Interviewer: The target is ferrous iron transport protein A from Gammaproteobacteria: MLTLWDAPKGASVTITGLKQGLHQLVLNRLSEMGLDQGQTVLCLRRSPFNGPVVVAIADCVYSLEQQIASHIFIQPLS

The starting antibody Fv, numbered sequentially along each chain, is: VH: QVQLVESGAEVKKPGSSVKVSCKASGGSFSRYSYSWVRQAPGRGLEWMGRFIAVFDTANYAQNFPGRVTITADKSTSTVYMELRSLTSDDTAVYYCARAVLAGILDVWGQGTMVTVSS VL: AIRMTQSPSTLSASVGDRVTITCRASQTIYYDLAWYQQKPGKAPKLLIYDASTLQSGVPSRFSGSGSGTEFTLTISSLQPDDFATYYCQQTLDTLLVTFGQGTRLEIK

Predicted starting complex, target first:
């Protein structure tokens, strides 16, 4: 399985799940951002030097640090 | 079930290039990523880069700036690694490996010995 | 890049011993760690992923533990087949994969 950290700039992906063992506060924040299974995410850009990945979820833009994006499983839109 | 079969051993001169192939069989090639990892004699494992089949893209380790190209042919389920400007420090066994579960390498090729000598 | 440091570099032990190998990360990697075994002339073999989950077919004498920056691989009763080199790998940053330098487990 791939994670959101793996997605290149310009990729549209669907969230397929979260890696088990994430802290509940992190899970709650992801749900508030709409990062639920089945949600479409557009990867807008990646910051240099392992900086955050910038994504669009619906009409909102978020900056996701490596530790968050690396625990969100994805598949390509299609 | 899934097998990765690499191309045969190579002997190369300094300054030349080598291209190693890795054919995946028994699985869905397009659903995985494939890493190249090398190991110099008596040394540890060194990740070189990977190809992500579903995105048709590659990314590379920082230690090989501009020297490594990883490509694939989806129709033959084959991943390639080309290393340019060879030196004797590039003498190593070159492994391909399939990544699952966010980068865990569960299936490895048999390794390809590349020897760089004058 | 996330640096992975193993200790010890070489370990001498006898059949039946309990052995422990440590892997440290330069930043937290949560539980995103895999362990590999490699015998001379062979490709590495996956033993453990997600710090503590045994790969199918791996004997139960192998176990893994740890989270954050410090992880251990333990063999509860060393067998002749276990003399090998062991590597840890962080699985958090899949864009810049890194391994520990390896621990060679030798017969005493």
């Amino acid at each position: 399985m791939l994670t959101l950290w793996d997605a290149p700039k310009g990729a549209s992906v669907t969230i397929t799940g979260l890696k088990q063992g994430l802290h509940q506060l992190v899970l709650n924040r992801l749900s508030e951002m709409g990062l639920d299974q089945g949600q479409t995410v557009l990867c807008l850009r990646r910051s240099p030097f392992n900086g955050p990945v910038v994504v669009a979820i619906a009409d909102c833009v978020y900056s996701l640090e490596q530790q968050i994006a690396s625990h969100i499983f994805i598949q390509p839109l299609s | 079930q899934v097998q990765l079969v690499e191309s045969g051993a190579e002997v190369k001169k300094p300054g030349s290039s080598v291209k190693v192939s890795c054919k995946a069989s028994g699985g869905s090639f397009s659903r995985y990523s494939y890493s190249w990892v090398r190991q110099a004699p008596g040394r540890g494992l060194e990740w070189m880069g990977r190809f992500i089949a579903v995105f048709d893209t590659a990314n590379y380790a920082q230690n090989f700036p501009g020297r490594v190209t990883i490509t694939a042919d989806k129709s033959t389920s084959t991943v390639y690694m080309e290393l340019r400007s060879l030196t004797s420090d590039d003498t190593a066994v070159y492994y391909c490996a399939r990544a699952v579960l966010a980068g865990i390498l569960d299936v490895w090729g048999q390794g390809t010995m590349v020897t760089v000598s004058s | 890049a996330i640096r992975m440091t193993q200790s010890p570099s070489t370990l001498s032990a006898s059949v039946g011993d309990r052995v422990t190998i440590t892997c440290r990360a330069s930043q937290t990697i949560y539980y995103d760690l895999a362990w590999y075994q490699q015998k001379p002339g062979k490709a590495p073999k996956l033993l453990i992923y997600d710090a503590s989950t045994l790969q199918s077919g791996v004997p139960s004498r192998f176990s893994g533990s740890g989270s954050g920056t410090e992880f251990t691989l333990t063999i509860s009763s060393l067998q002749p087949d276990d003399f090998a080199t062991y590597y840890c790998q962080q699985t958090l940053d899949t864009l810049l994969v890194t391994f520990g330098q390896g621990t060679r487990l030798e017969i005493k």

Designer: Every structure and change in binding described here is predicted, not measured.

Interviewer: Would the first round's edit, light-chain Q27E, compromise the hold on the target?

Designer: Unlikely; the predicted hold stays about the same, and the starting design remains the current lead. The glutamine only grazes target Q66, and glutamate finds no lasting contact. Light-chain Y31 also loses contact with target K19 and Q20, at no apparent cost.

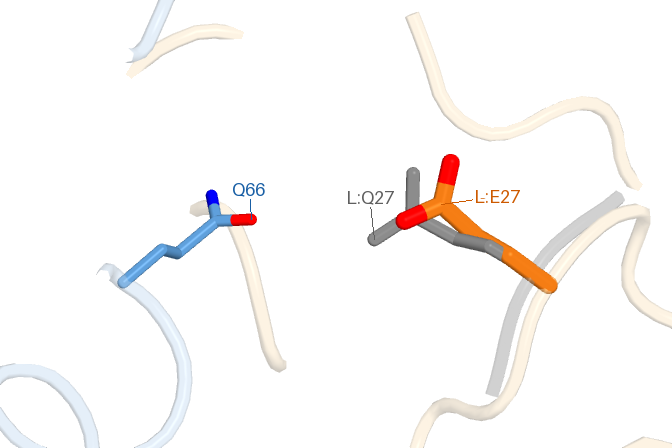
Light-chain Q27E near target Q66, with the old side chain gray, the new one orange and the target blue. The close-ups each come from a single predicted structure, whose polar contacts are dashed; some don't hold up in repeat predictions, and the text doesn't count them.

Interviewer: Does light-chain D93E leave affinity intact?

Designer: No, predicted affinity drops. The aspartate hydrogen-bonds to target W5, N50 and Q66, while the glutamate cannot be placed reliably. The charge is unchanged, so the extra length probably misaligns those bonds.

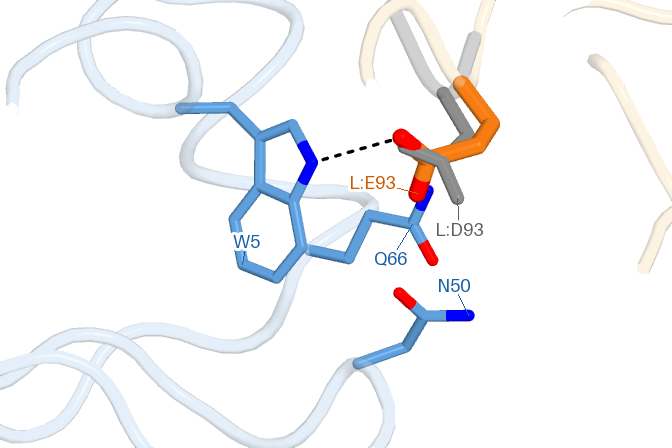
Light-chain D93E with target W5, N50 and Q66.

Interviewer: Is combining heavy-chain V54N with light-chain Y30E and D50F likely to hurt the interaction?

Designer: Yes, it is predicted to hurt. Originally, the valine rests on target P76, the tyrosine lies against target Q67 and H71, and the aspartate forms a salt bridge with target K19. The replacements' positions are uncertain, and no single edit can be blamed.

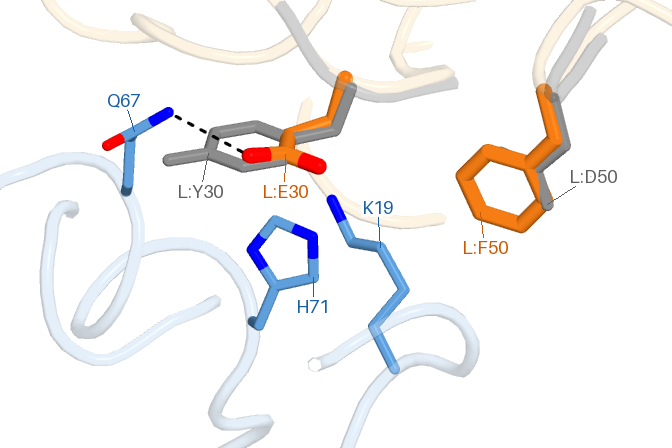
Light-chain Y30E and D50F with target K19, Q67 and H71.

Interviewer: Is light-chain Y30F favorable for binding?

Designer: It is predicted to be neutral, so tyrosine stays. Phenylalanine covers target Q67 and H71 as tyrosine does, suggesting the hydroxyl adds little in this design.

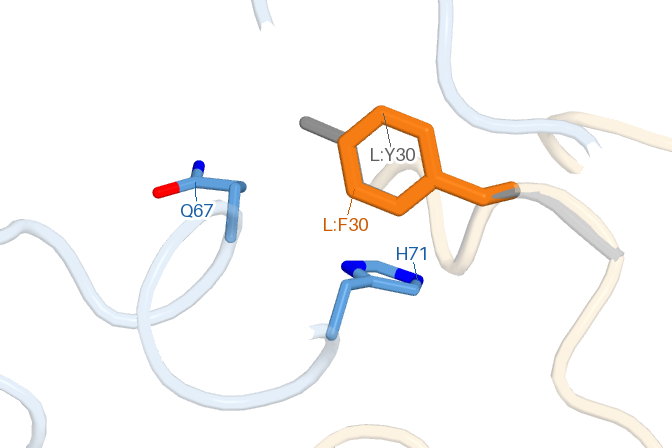
Light-chain Y30F with target Q67 and H71.

Interviewer: Does light-chain L92D tighten or loosen the modelled complex?

Designer: It tightens the modelled complex greatly, and this becomes the current lead. Aspartate keeps leucine's backbone hydrogen bond to target S70 and adds backbone and side-chain bonds to target Q66. This polar helix apparently suits a hydrogen-bond acceptor better than a greasy side chain.

Nearby, light-chain T28, Y30 and D32 gain contacts with target Q67, G21 and K19, respectively. Light-chain D50 loses its salt bridge, and light-chain Y31 loses its contact with target K19 and its bond to target Q20.

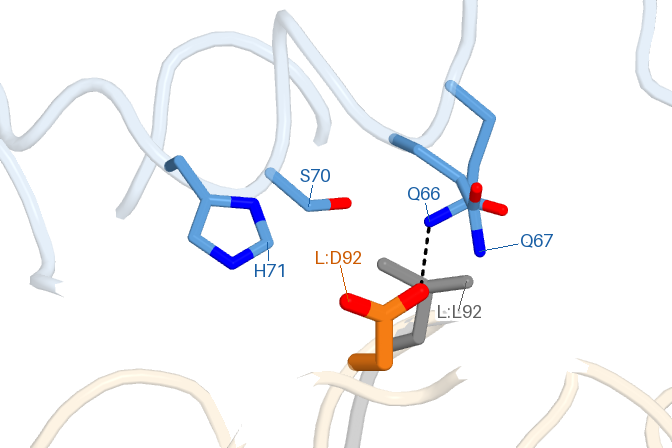
Light-chain L92D with target Q66, Q67, S70 and H71.

Interviewer: Would heavy-chain F55M compromise the hold?

Designer: Yes, the predicted hold weakens severely. Phenylalanine sits against a hydrophobic patch of target L2, A7, P8, A11, V13 and I74. Methionine has no dependable placement; a flexible chain probably cannot replace the broad, rigid ring.

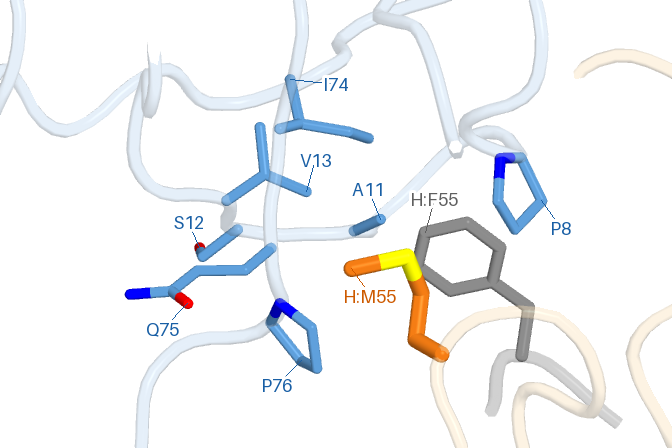
Heavy-chain F55M with target P8, A11, V13, I74 and P76.

Interviewer: Does heavy-chain F55W leave affinity intact?

Designer: Predicted affinity actually increases, and the edit is kept. Tryptophan retains phenylalanine's partners and also reaches target D6 and P76. Its larger ring system seems to cover the patch more fully.

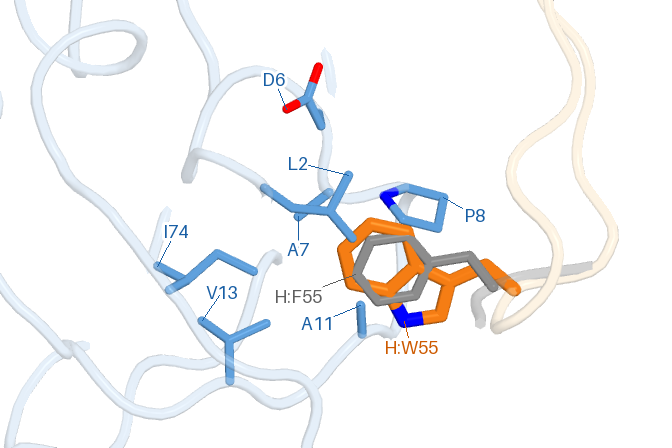
Heavy-chain F55W with target L2, D6, A7, P8, A11, V13 and I74.

Interviewer: Is light-chain Y30K likely to hurt the interaction?

Designer: Yes, the predicted harm is large. In the current lead, tyrosine lies against target G21, L22, Q67 and H71 and hydrogen-bonds to Q67. Lysine still touches G21 and H71 and bonds to the Q67 backbone, but gives up the other packing, probably for want of a ring. Backbone bonds from light-chain T28 to target Q67 and light-chain T91 to target K19 also disappear.

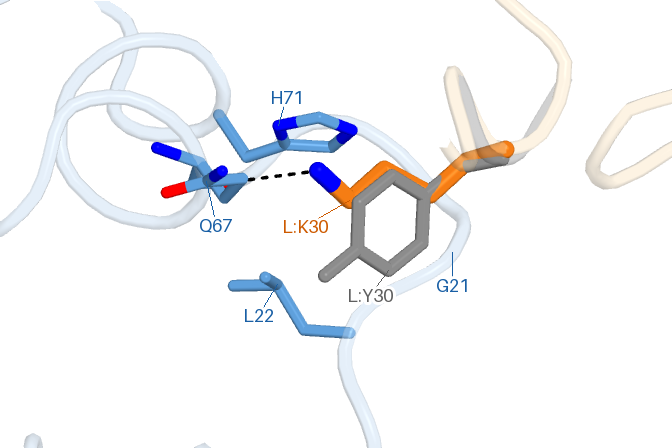
Light-chain Y30K with target G21, L22, Q67 and H71.

Interviewer: Is heavy-chain I52R a favorable change?

Designer: No, it is predicted to be strongly unfavorable. Isoleucine's contact with target L2 gives way to a hydrogen bond to the backbone of target D6. Heavy-chain W55 loses target V13, and heavy-chain T57 loses target P8, so the long, charged arginine may disturb its neighbors.

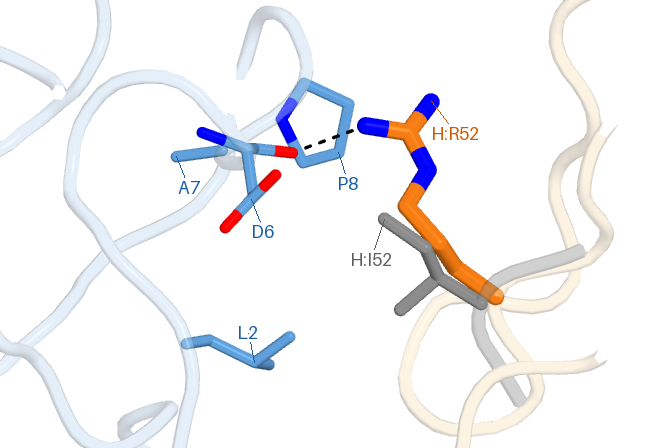
Heavy-chain I52R with target L2, D6, A7 and P8.

Interviewer: Does light-chain D32T tighten or loosen the complex?

Designer: It loosens the modelled complex sharply. Aspartate forms a salt bridge with target K19 and a hydrogen bond with target H71. Threonine's position is unresolved, but without a charge it cannot replace that bridge.

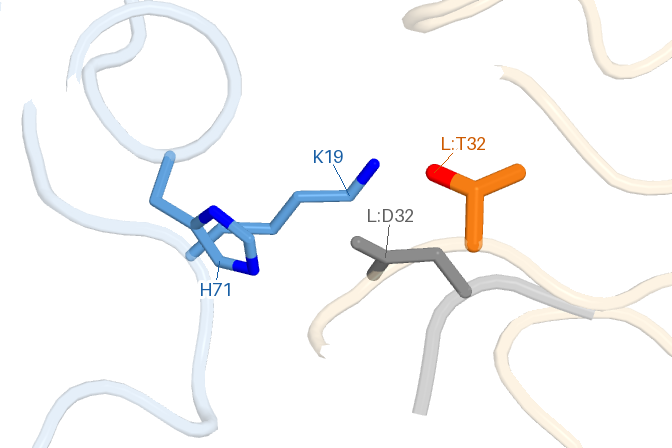
Light-chain D32T, laid onto the earlier design's pose, with target K19 and H71.

Interviewer: Would light-chain Y31I compromise the hold?

Designer: Yes, the hold is expected to weaken. Tyrosine lies along target Q20 and G21, whereas isoleucine merely brushes Q20. The shorter, branched side chain probably cannot cover that loop.

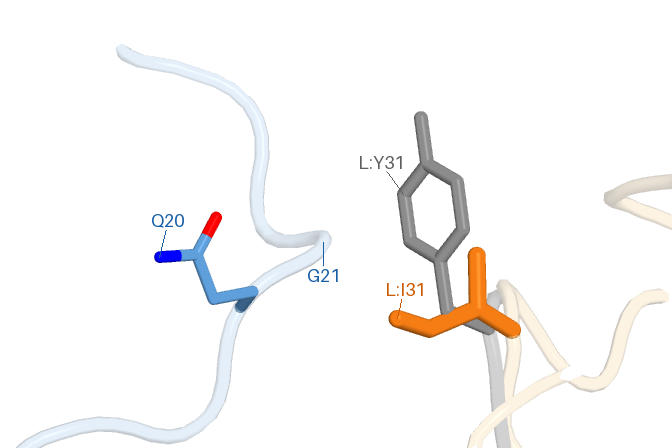
Light-chain Y31I with target Q20 and G21.

Interviewer: Does heavy-chain A102P leave affinity intact?

Designer: Predicted affinity rises, and proline joins the current lead. Alanine's backbone hydrogen bond with target M1 goes, but heavy-chain V100 now makes one. Proline nestles against target M1, L2, T3 and F73, and that added packing plausibly explains the gain.

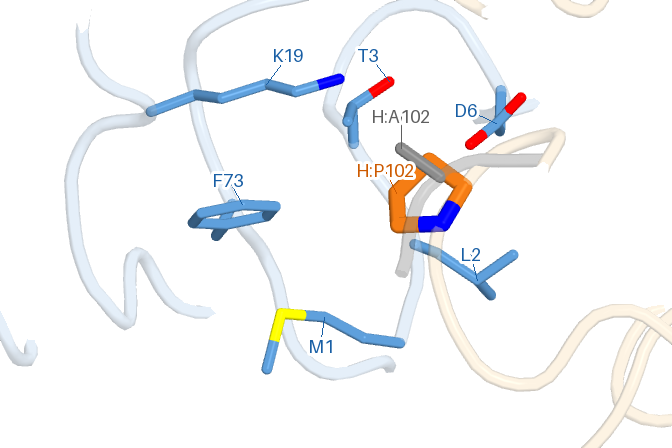
Heavy-chain A102P with target M1, L2, T3 and F73.

Interviewer: Is heavy-chain S28T likely to hurt the interaction?

Designer: No, the predicted interaction stays about the same, and serine is retained. Neither residue makes lasting contact with the target.

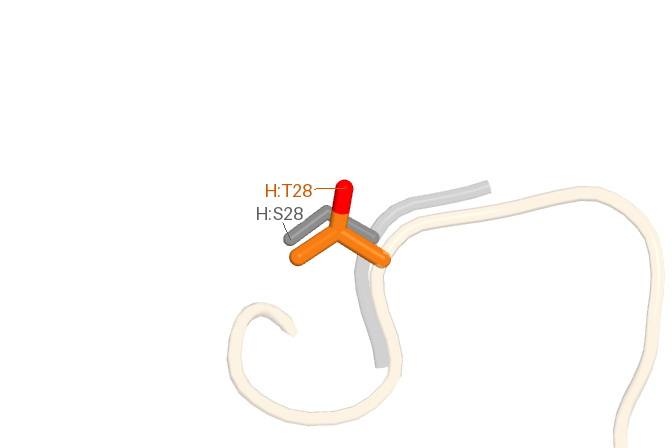
Heavy-chain S28T, with no target residue close enough to draw.

Interviewer: Is light-chain Y30E favorable on its own?

Designer: No, it is highly unfavorable in the prediction. Tyrosine spans target G21, L22, Q67 and H71, while glutamate cannot be confidently positioned. Both charges fare badly here, which points to the missing ring.

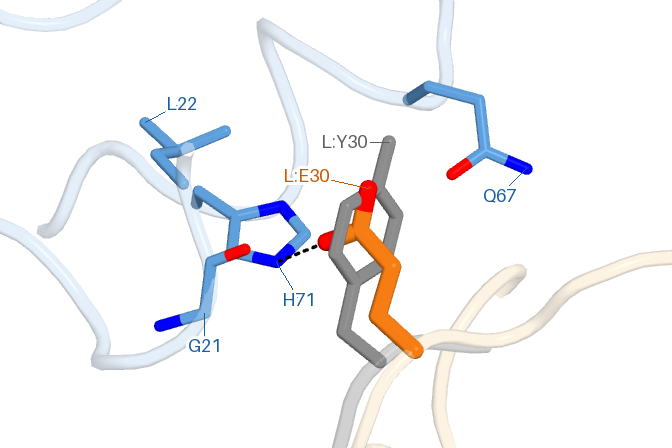
Light-chain Y30E with target G21, L22, Q67 and H71.

Interviewer: Does heavy-chain P102S tighten or loosen the complex?

Designer: It loosens the modelled complex. Serine takes over the backbone bond with target M1 from heavy-chain V100 and hydrogen-bonds to target D6. That apparently fails to repay the loss of proline's packing against target M1, L2, T3 and F73.

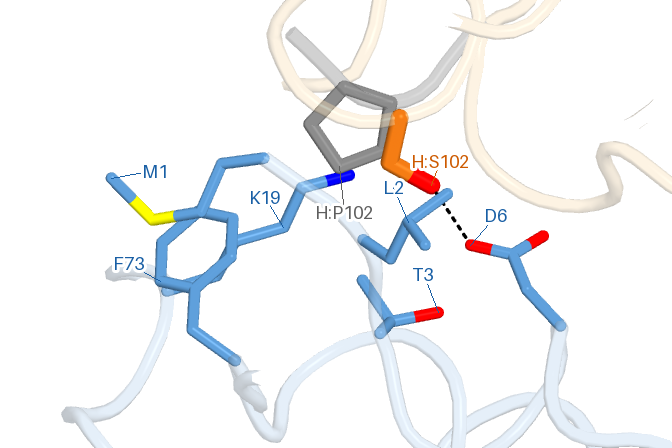
Heavy-chain P102S with target M1, L2, T3, D6 and F73.

Interviewer: Would light-chain Y30T compromise the hold?

Designer: Yes, the predicted hold is much weaker. Threonine trades tyrosine's broad contact for a hydrogen bond to target H71, and is probably too small to fill the space. Light-chain D50 regains its salt bridge with target K19, while light-chain D32 stops packing against that lysine.

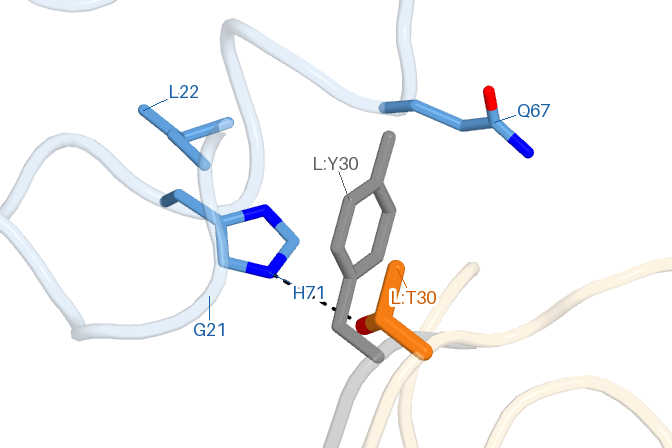
Light-chain Y30T with target G21, L22, Q67 and H71.

Interviewer: Is a round combining heavy-chain R31T, I52V and V100T likely to hurt the interaction?

Designer: No, it is predicted to help, and all three edits are kept. Heavy-chain T31 grazes target M1, where arginine has no stable contact. Heavy-chain V52 still touches target L2, and heavy-chain T100 keeps the backbone bond with target M1. These contacts hardly explain the gain, and no edit can be credited alone.

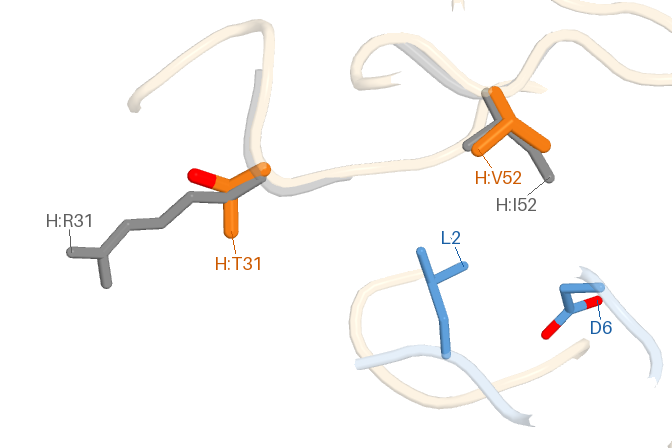
Heavy-chain I52V and R31T with target L2 and D6.

Interviewer: Which design is best overall?

Designer: The one carrying light-chain L92D and heavy-chain R31T, I52V, F55W, V100T and A102P. It is predicted to bind far better than the start, with a confidently modelled interface.

Its sequence is: VH: QVQLVESGAEVKKPGSSVKVSCKASGGSFSTYSYSWVRQAPGRGLEWMGRFVAVWDTANYAQNFPGRVTITADKSTSTVYMELRSLTSDDTAVYYCARATLPGILDVWGQGTMVTVSS VL: AIRMTQSPSTLSASVGDRVTITCRASQTIYYDLAWYQQKPGKAPKLLIYDASTLQSGVPSRFSGSGSGTEFTLTISSLQPDDFATYYCQQTDDTLLVTFGQGTRLEIK

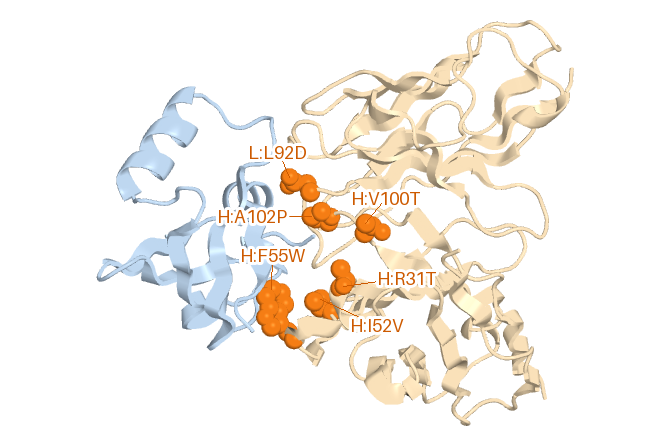
The whole final complex, with the target pale blue, the binder pale orange and side chains that differ from the start as orange spheres.

Interviewer: What does this target want from a binder?

Designer: On the heavy chain, the predictions favor hydrophobic packing: tryptophan at 55 over the patch around target A7, V13 and I74, proline at 102 against the target's N-terminus and F73, and valine or isoleucine at 52 beside target L2.

On the light chain, they favor aromatic rings at 30 and 31 along the loop around target G21. They also favor aspartates: at 32 for target K19 and H71, at 92 for target Q66, and at 93 for target W5 and N50.

They argue against removing those rings, lengthening light-chain D93, swapping light-chain D32 for threonine, or putting arginine at heavy-chain 52. Where a side chain already packs well, trading that packing for a new hydrogen bond is repeatedly predicted to weaken binding.